User: How can a nanobody grip a proline-rich loop beside helices, where prolines offer nonpolar rings but no backbone NH for hydrogen bonding? The target is the probable Fe(2+)-trafficking protein from Cellvibrio japonicus.

Target: MARMVFCRKYKQQLEGLDFPPYPGAKGQDLFDNVSKKAWQEWMAHQTMLINEKRLNVMDMGTKVYLTEQMHKFLSGEGYDQADGYVPPSNQ

Starting nanobody: QWQLVESGGGLVQAGGSLRLSCTASGFTVSSIYMGWYRQTAGNEREWVAFIYRDGDTLYADSVKGRFTISRDNAKNTVYLQMNSLKPEDTAVYYCAASRNPGTVDSWGQGTPVTVSS

The two are predicted to dock like this:
């Protein structure tokens, strides 16, 4: 039976990641709060951004940009993130 | 198609050591994420140790300091060295591989490890 998490993007219980994508707190946050579905969509989106914008992944500005885009993509809230969002637990 | 073959499982006394091997075919172990999982009866598979593409490693708290993941690029093989084994380490151990961080693309068949008191 697959491990389920409450996905930050889709705001529902979905299958979680198989392992933390990064060491440390960044990876643990994703492991605990992001579904496999959302993560795989982000990975595809990130590849598209790199290719279409011809980003140099060795550049620190690119790393900052992609990290910002990751957070927006995975939050489902876009630019104005709602840290205090209460799940619709009375559904 | 990616294939992973585990070996090295068996019965060992508590406090003992065991080394698991996972030989890969269809890809190069240094170009991907490799890891080990374990599963006890009635429970979900849990990750145990991972080696990232850049060589960084990550361990579950329950095995940190006792287990070591490594890879041998020449043999296209990843190892799990398990020291100071405890009965709680009894499980079926699975090798896993992935091109992308966070998700597993391929699983091995599993190799059982039993740690007796």
């Amino acid at each position: 039976m697959a491990r389920m998490v409450f996905c930050r993007k889709y705001k529902q219980q979905l299958e979680g990641l198989d392992f933390p994508p990064y060491p440390g707190a960044k990876g643990q946050d994703l492991f605990d709060n992001v579904s496999k579905k959302a993560w795989q969509e982000w990975m595809a989106h990130q590849t598209m951004l790199i290719n279409e914008k011809r980003l140099n992944v060795m550049d620190m500005g690119t790393k900052v940009y992609l990290t910002e885009q990751m957070h927006k993509f995975l939050s489902g809230e876009g630019y104005d993130q709602a840290d205090g969002y209460v799940p619709p637990s009375n559904q | 198609q990616w294939q992973l073959v585990e070996s090295g499982g068996g019965l060992v006394q508590a406090g003992g050591s065991l080394r698991l091997s996972c030989t890969a075919s269809g890809f190069t172990v240094s170009s991907i994420y490799m890891g080990w999982y374990r599963q006890t009866a009635g429970n979900e598979r849990e990750w145990v140790a991972f080696i990232y593409r850049d060589g960084d490693t990550l361990y579950a708290d329950s095995v940190k300091g006792r287990f070591t993941i490594s890879r041998d690029n020449a043999k296209n093989t990843v190892y799990l060295q398990m020291n100071s084994l405890k009965p709680e380490d009894t499980a079926v151990y699975y090798c896993a591989a992935s091109r992308n961080p966070g998700t597993v693309d391929s699983w091995g068949q599993g190799t059982p490890v039993t740690v007796s008191s």

Reply: Every structure and binding outcome here is computed, not measured. Numbering runs sequentially along each chain, not by an antibody scheme. Initially, the binder's aromatic residues meet the target's D18–P23 loop, while CDR3 contacts both that loop and the target's helical K36, W39 and M43. Each trial is compared with the baseline, the best design so far.

User: What does L58N do in CDR2?

Reply: The leucine rests against target P20. With asparagine, the design is predicted to bind slightly better and becomes the baseline. N58 only grazes target P20, Y22, P23 and G24, so the contacts don't explain the gain.

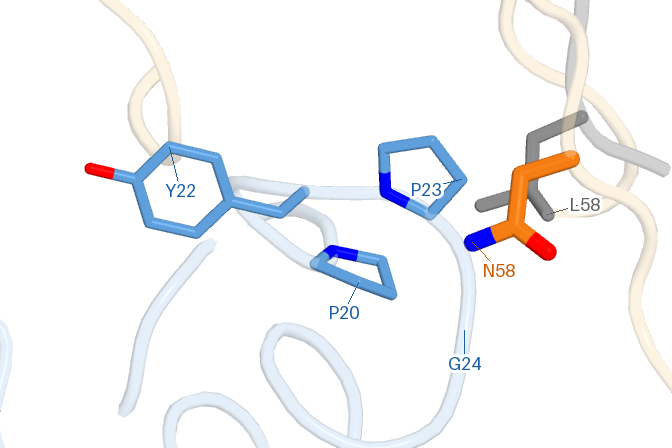
L58N beside target P20, Y22, P23 and G24, with the old side chain gray, the new one orange and target residues blue. The close-ups each come from a single predicted structure, whose polar contacts are dashed; a bond that most other predictions lack is treated as absent in the text.

User: And G102F in CDR3?

Reply: The glycine makes a backbone-to-backbone hydrogen bond with target D18. Predicted affinity is far lower, and no reliable pose emerges. Such close backbone pairing may leave no room for a ring.

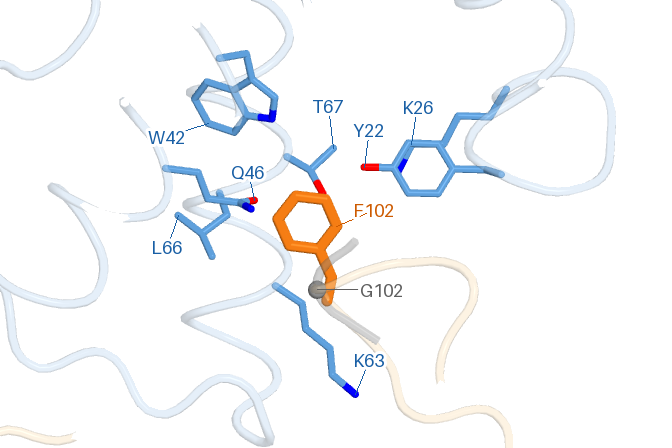
G102F, with the old binder overlaid on the new pose, near target Y22, K26, W42 and Q46.

User: What about D56K in CDR2?

Reply: The aspartate just brushes target P23. Predicted binding is essentially unchanged, so D56 stays. Lysine lies more fully against that proline, but charge seems to matter little here.

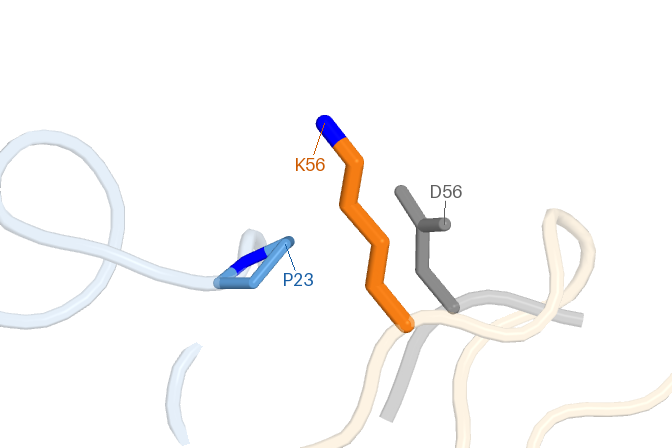
D56K beside target P23.

User: How does N58M fare?

Reply: The asparagine lightly touches the target loop, and predicted affinity holds level without it. Methionine packs against target P20, Y22 and P23, but losses elsewhere, including binder Y37's hydrogen bond to target D18, may offset that. N58 stays.

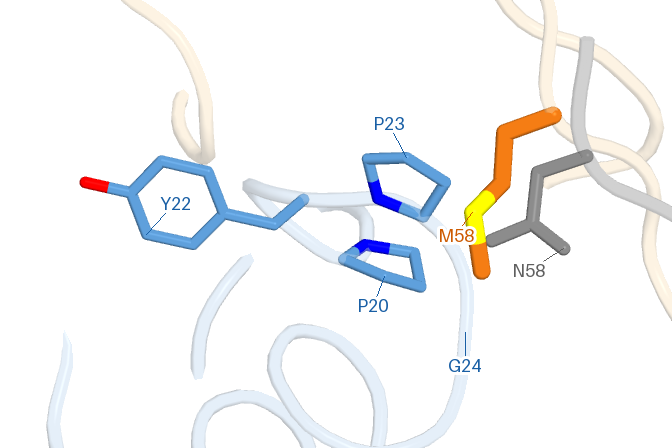
N58M with target P20, Y22, P23 and G24.

User: What happens with Y52W/V104R?

Reply: In CDR2, Y52 hydrogen-bonds to the target's P20 backbone and covers its P21, Y22 and P23. In CDR3, V104 contacts target D18 and F19, with a backbone hydrogen bond to D18. The pair is predicted to bind far worse, without a dependable pose. Added bulk or charge could disrupt the fit, but neither substitution can be blamed alone.

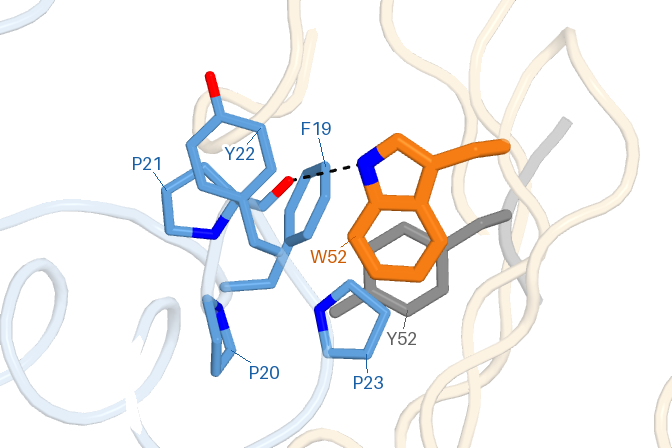
Y52W with target F19 through P23.

User: And D56F?

Reply: The aspartate has only its glancing contact with target P23. Predicted affinity hardly moves. Phenylalanine also just skims that proline, suggesting a position at the rim of the interface.

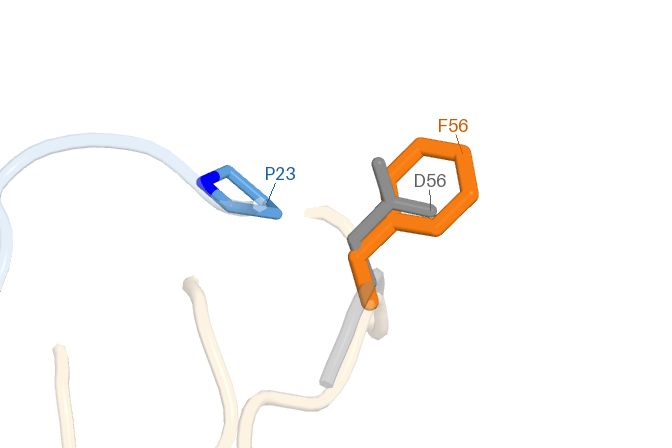
D56F beside target P23.

User: What does S31D/T103I do?

Reply: S31 in CDR1 has no steady target contact, while T103 in CDR3 leans on target K36. This design is predicted to bind slightly better, and both substitutions enter the baseline. D31 still lacks a partner, whereas I103 reaches target K36, W39 and Q40. Extra nonpolar packing might help, but this trial cannot separate the two changes.

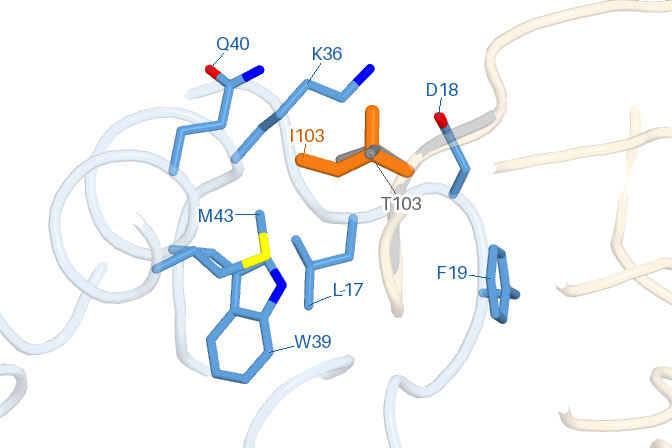
T103I with target residues including K36, W39 and Q40.

User: What about G102F on this baseline?

Reply: The glycine still pairs with the backbone of target D18. Again the variant is predicted to bind far worse and cannot be placed reliably, consistent with a cramped position.

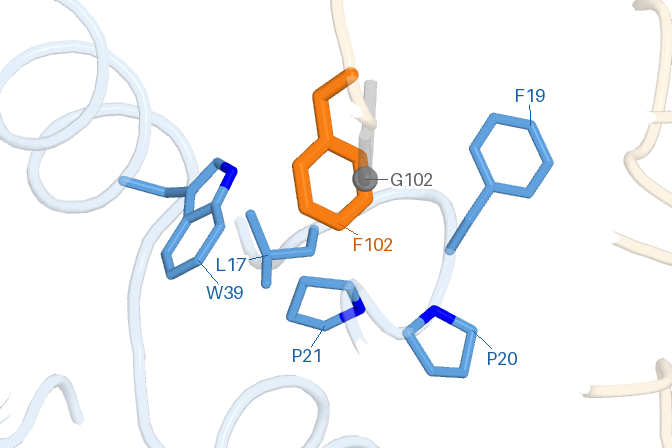
G102F with target L17, F19, P20, P21 and W39.

User: How about Y52V?

Reply: The tyrosine spans target F19 through P23 and hydrogen-bonds to the P20 backbone. Predicted affinity is lower. Valine makes no steady target contact, probably because it is too short, and it has no hydroxyl to offer.

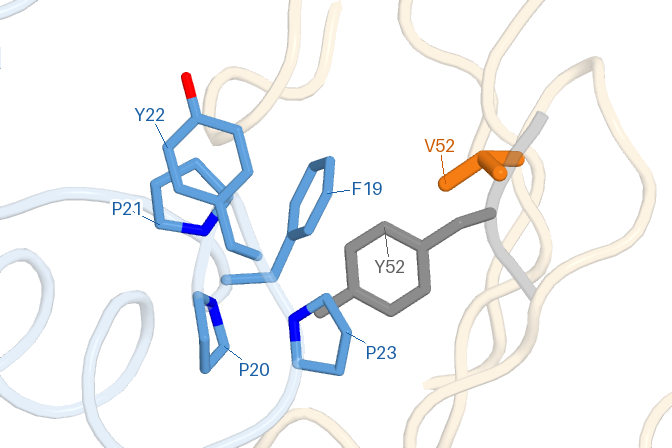
Y52V with target F19 through P23.

User: And I103H?

Reply: The isoleucine lies against target K36, W39 and Q40. With histidine, the design is predicted to bind far worse. It gains a hydrogen bond to target Q40 but loses contact with W39. Threonine also lacked that contact, so the likelier problem is a polar ring fitting poorly.

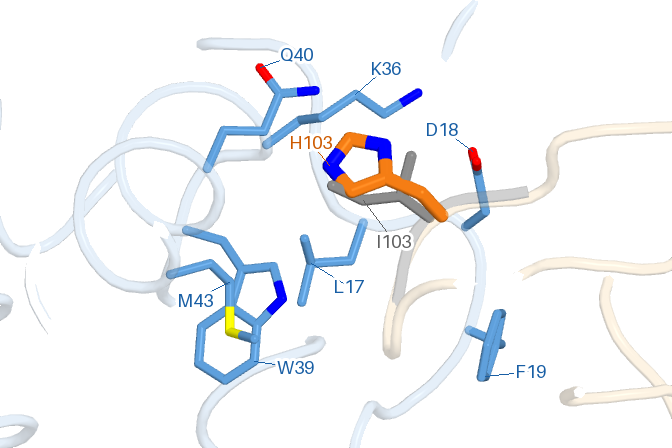
I103H with target residues including K36, W39 and Q40.

User: What does P101Y do in CDR3?

Reply: The proline nestles among target P21, W39 and M43, and its backbone hydrogen-bonds to W39. Predicted affinity is much lower. Tyrosine keeps that bond but trades target M43 for Y22, while binder Y52 loses target P21. The larger ring may displace its neighbors.

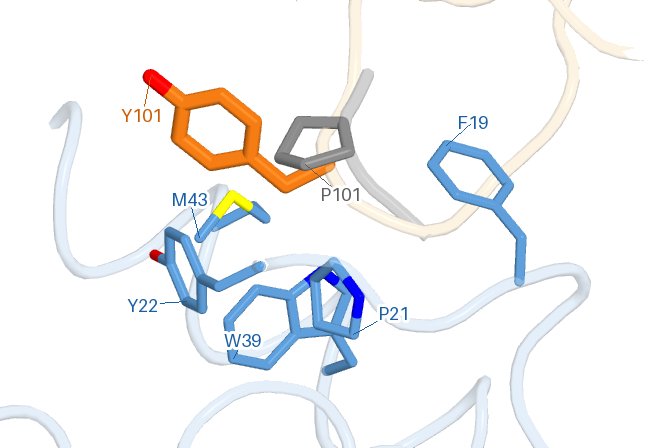
P101Y with target F19, P21, Y22, W39 and M43.

User: And P101L/G102I together?

Reply: The original pair links the target's helix at W39 to its loop at D18. The variant is predicted to bind far worse, with no trustworthy pose. Proline and glycine may shape a turn that these replacements cannot, though their separate effects are unresolved here.

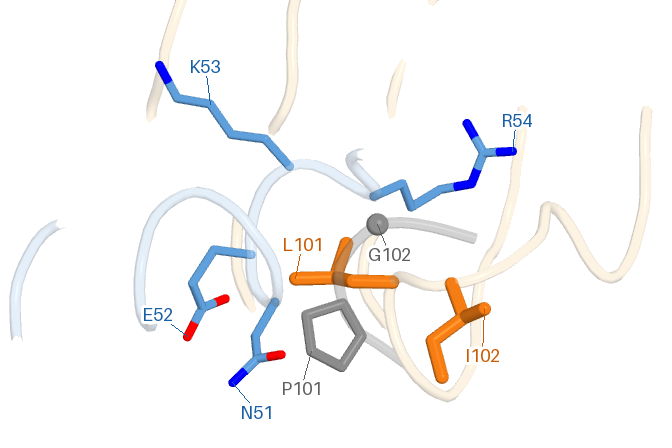
P101L/G102I, with the old binder overlaid on the new pose, near target N51, E52, K53 and R54.

User: How does D56M fare?

Reply: In this baseline, the aspartate rests on target P23. Predicted binding is about the same, so D56 remains. Methionine makes the same contact, again suggesting a tolerant position.

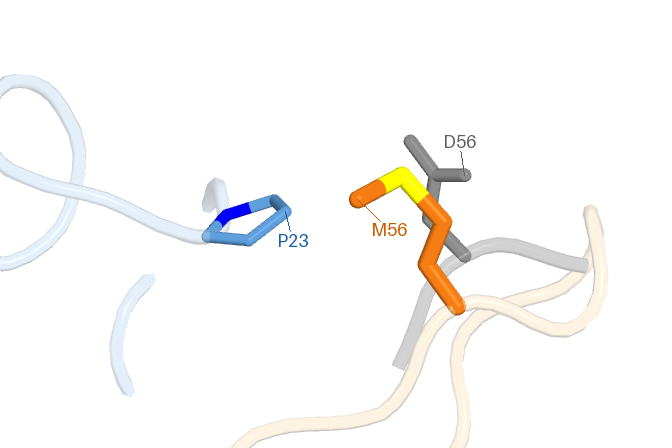
D56M beside target P23.

User: What about I32N in CDR1?

Reply: The isoleucine has no steady contact with the target. Predicted affinity is higher, and N32 joins the baseline. Asparagine has no steady contact either, so the interface offers no explanation. An indirect effect on CDR1's shape is possible.

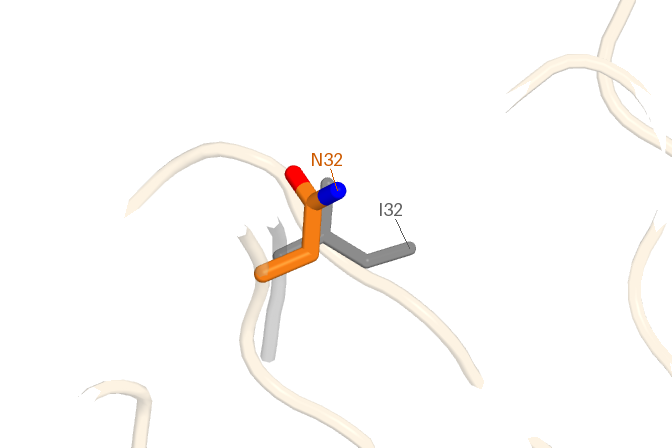
I32N, with no target residue close enough to be drawn.

User: And S98R in CDR3?

Reply: The serine sits against target F19. The arginine variant is predicted to bind far worse, and its pose is uncertain. A long, charged side chain probably cannot fit beside that nonpolar ring.

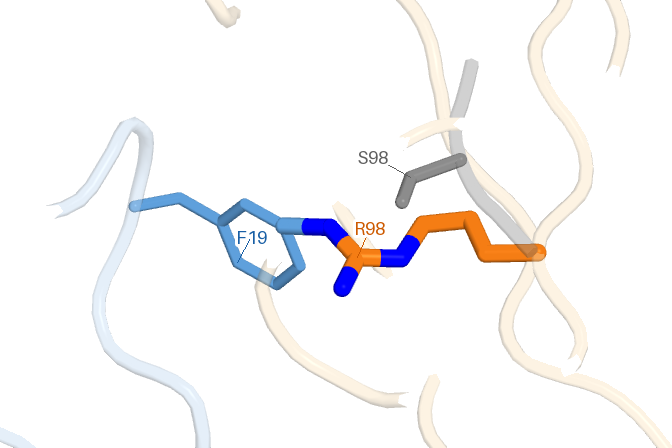
S98R beside target F19.

User: What does I103L do?

Reply: The isoleucine contacts target K36, W39 and Q40. Predicted affinity is lower with leucine, although it touches the same residues. Shape may be the reason: isoleucine and threonine branch at the beta carbon, which restricts the backbone, whereas leucine and histidine do not.

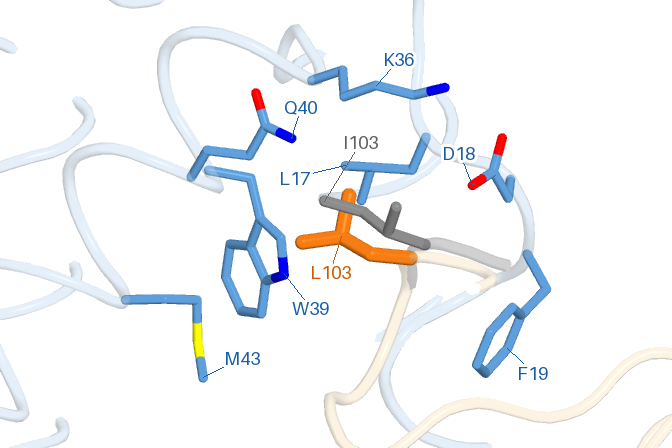
I103L with target residues including K36, W39 and Q40.

User: How about P101F?

Reply: The proline bridges target P21, W39 and M43. With phenylalanine, predicted affinity is far lower. The backbone hydrogen bond survives, but the ring packs only against target P21, and binder Y52 loses target P21 and Y22. Like tyrosine, it seems too bulky.

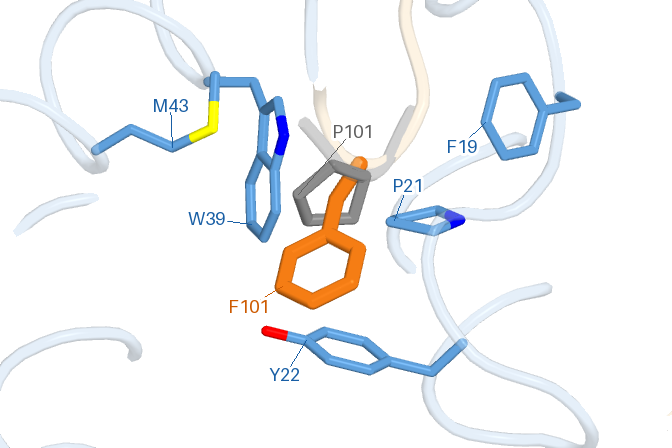
P101F with target F19, P21, Y22, W39 and M43.

User: And P101M?

Reply: This replaces the same proline between target P21, W39 and M43. The design is predicted to bind worse, though less severely than with the aromatics. Methionine keeps those contacts and adds target Y22, so what it lacks may be proline's rigidity.

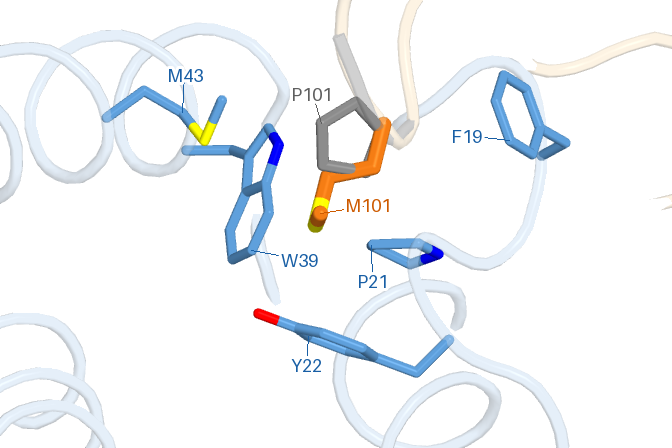
P101M with target F19, P21, Y22, W39 and M43.

User: What happens with I103T?

Reply: The isoleucine on target K36, W39 and Q40 reverts to the starting residue. Predicted affinity is about level, and I103 stays. Threonine keeps target K36 and Q40 but loses W39, suggesting that beta branching matters more than that contact. It also cautions against crediting isoleucine for the gain from S31D/T103I.

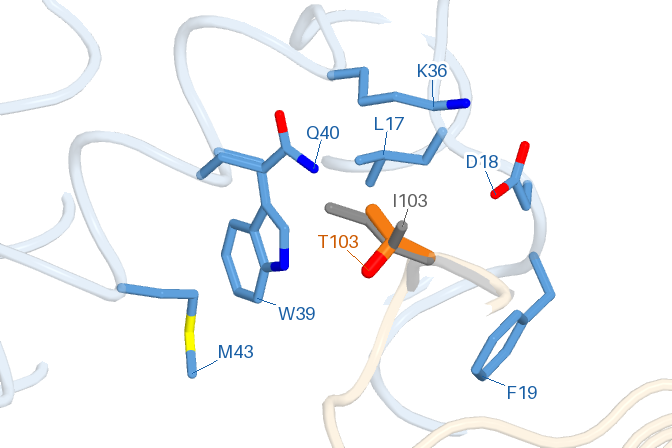
I103T with target residues including K36, W39 and Q40.

User: Which design is best overall, and what does this target want?

Reply: The best carries S31D/I32N/L58N/T103I. It is predicted to bind far better than the start, with moderate confidence in the modelled interface.

Final nanobody: QWQLVESGGGLVQAGGSLRLSCTASGFTVSDNYMGWYRQTAGNEREWVAFIYRDGDTNYADSVKGRFTISRDNAKNTVYLQMNSLKPEDTAVYYCAASRNPGIVDSWGQGTPVTVSS

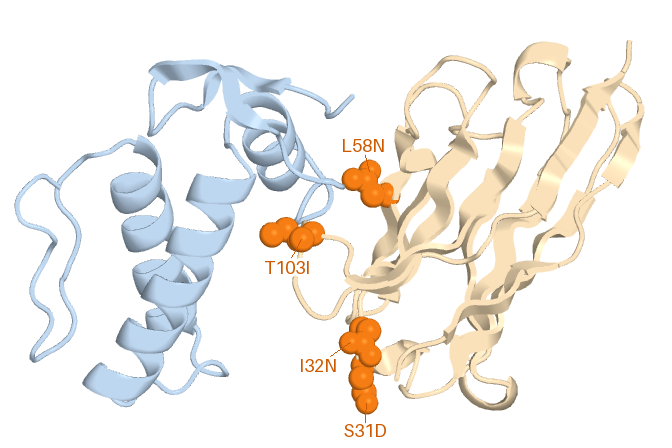
The final complex, with the target pale blue, the binder pale orange and the side chains of S31D/I32N/L58N/T103I as orange spheres.

The predictions favor aromatic packing around the target's D18–P23 loop, together with hydrogen bonds to its backbone. Binder Y52 supplies both. Binder Y33, Y37, W47 and F50 also line that loop, although no trial tests them, and V104 contacts it but is never changed alone.

In CDR3, the predictions favor a small serine at 98, proline at 101, glycine at 102 and a beta-branched isoleucine or threonine at 103 against the target helix. They also prefer asparagine to isoleucine at binder position 32, for reasons the contacts don't reveal. Position 58 accepts asparagine or methionine, and 56 tolerates varied chemistry without gain.

The changes to avoid are shortening binder Y52 to valine and putting bulky side chains at 98, 101 or 102. At this site, preserving CDR3's shape appears to count for more in predicted affinity than adding contacts.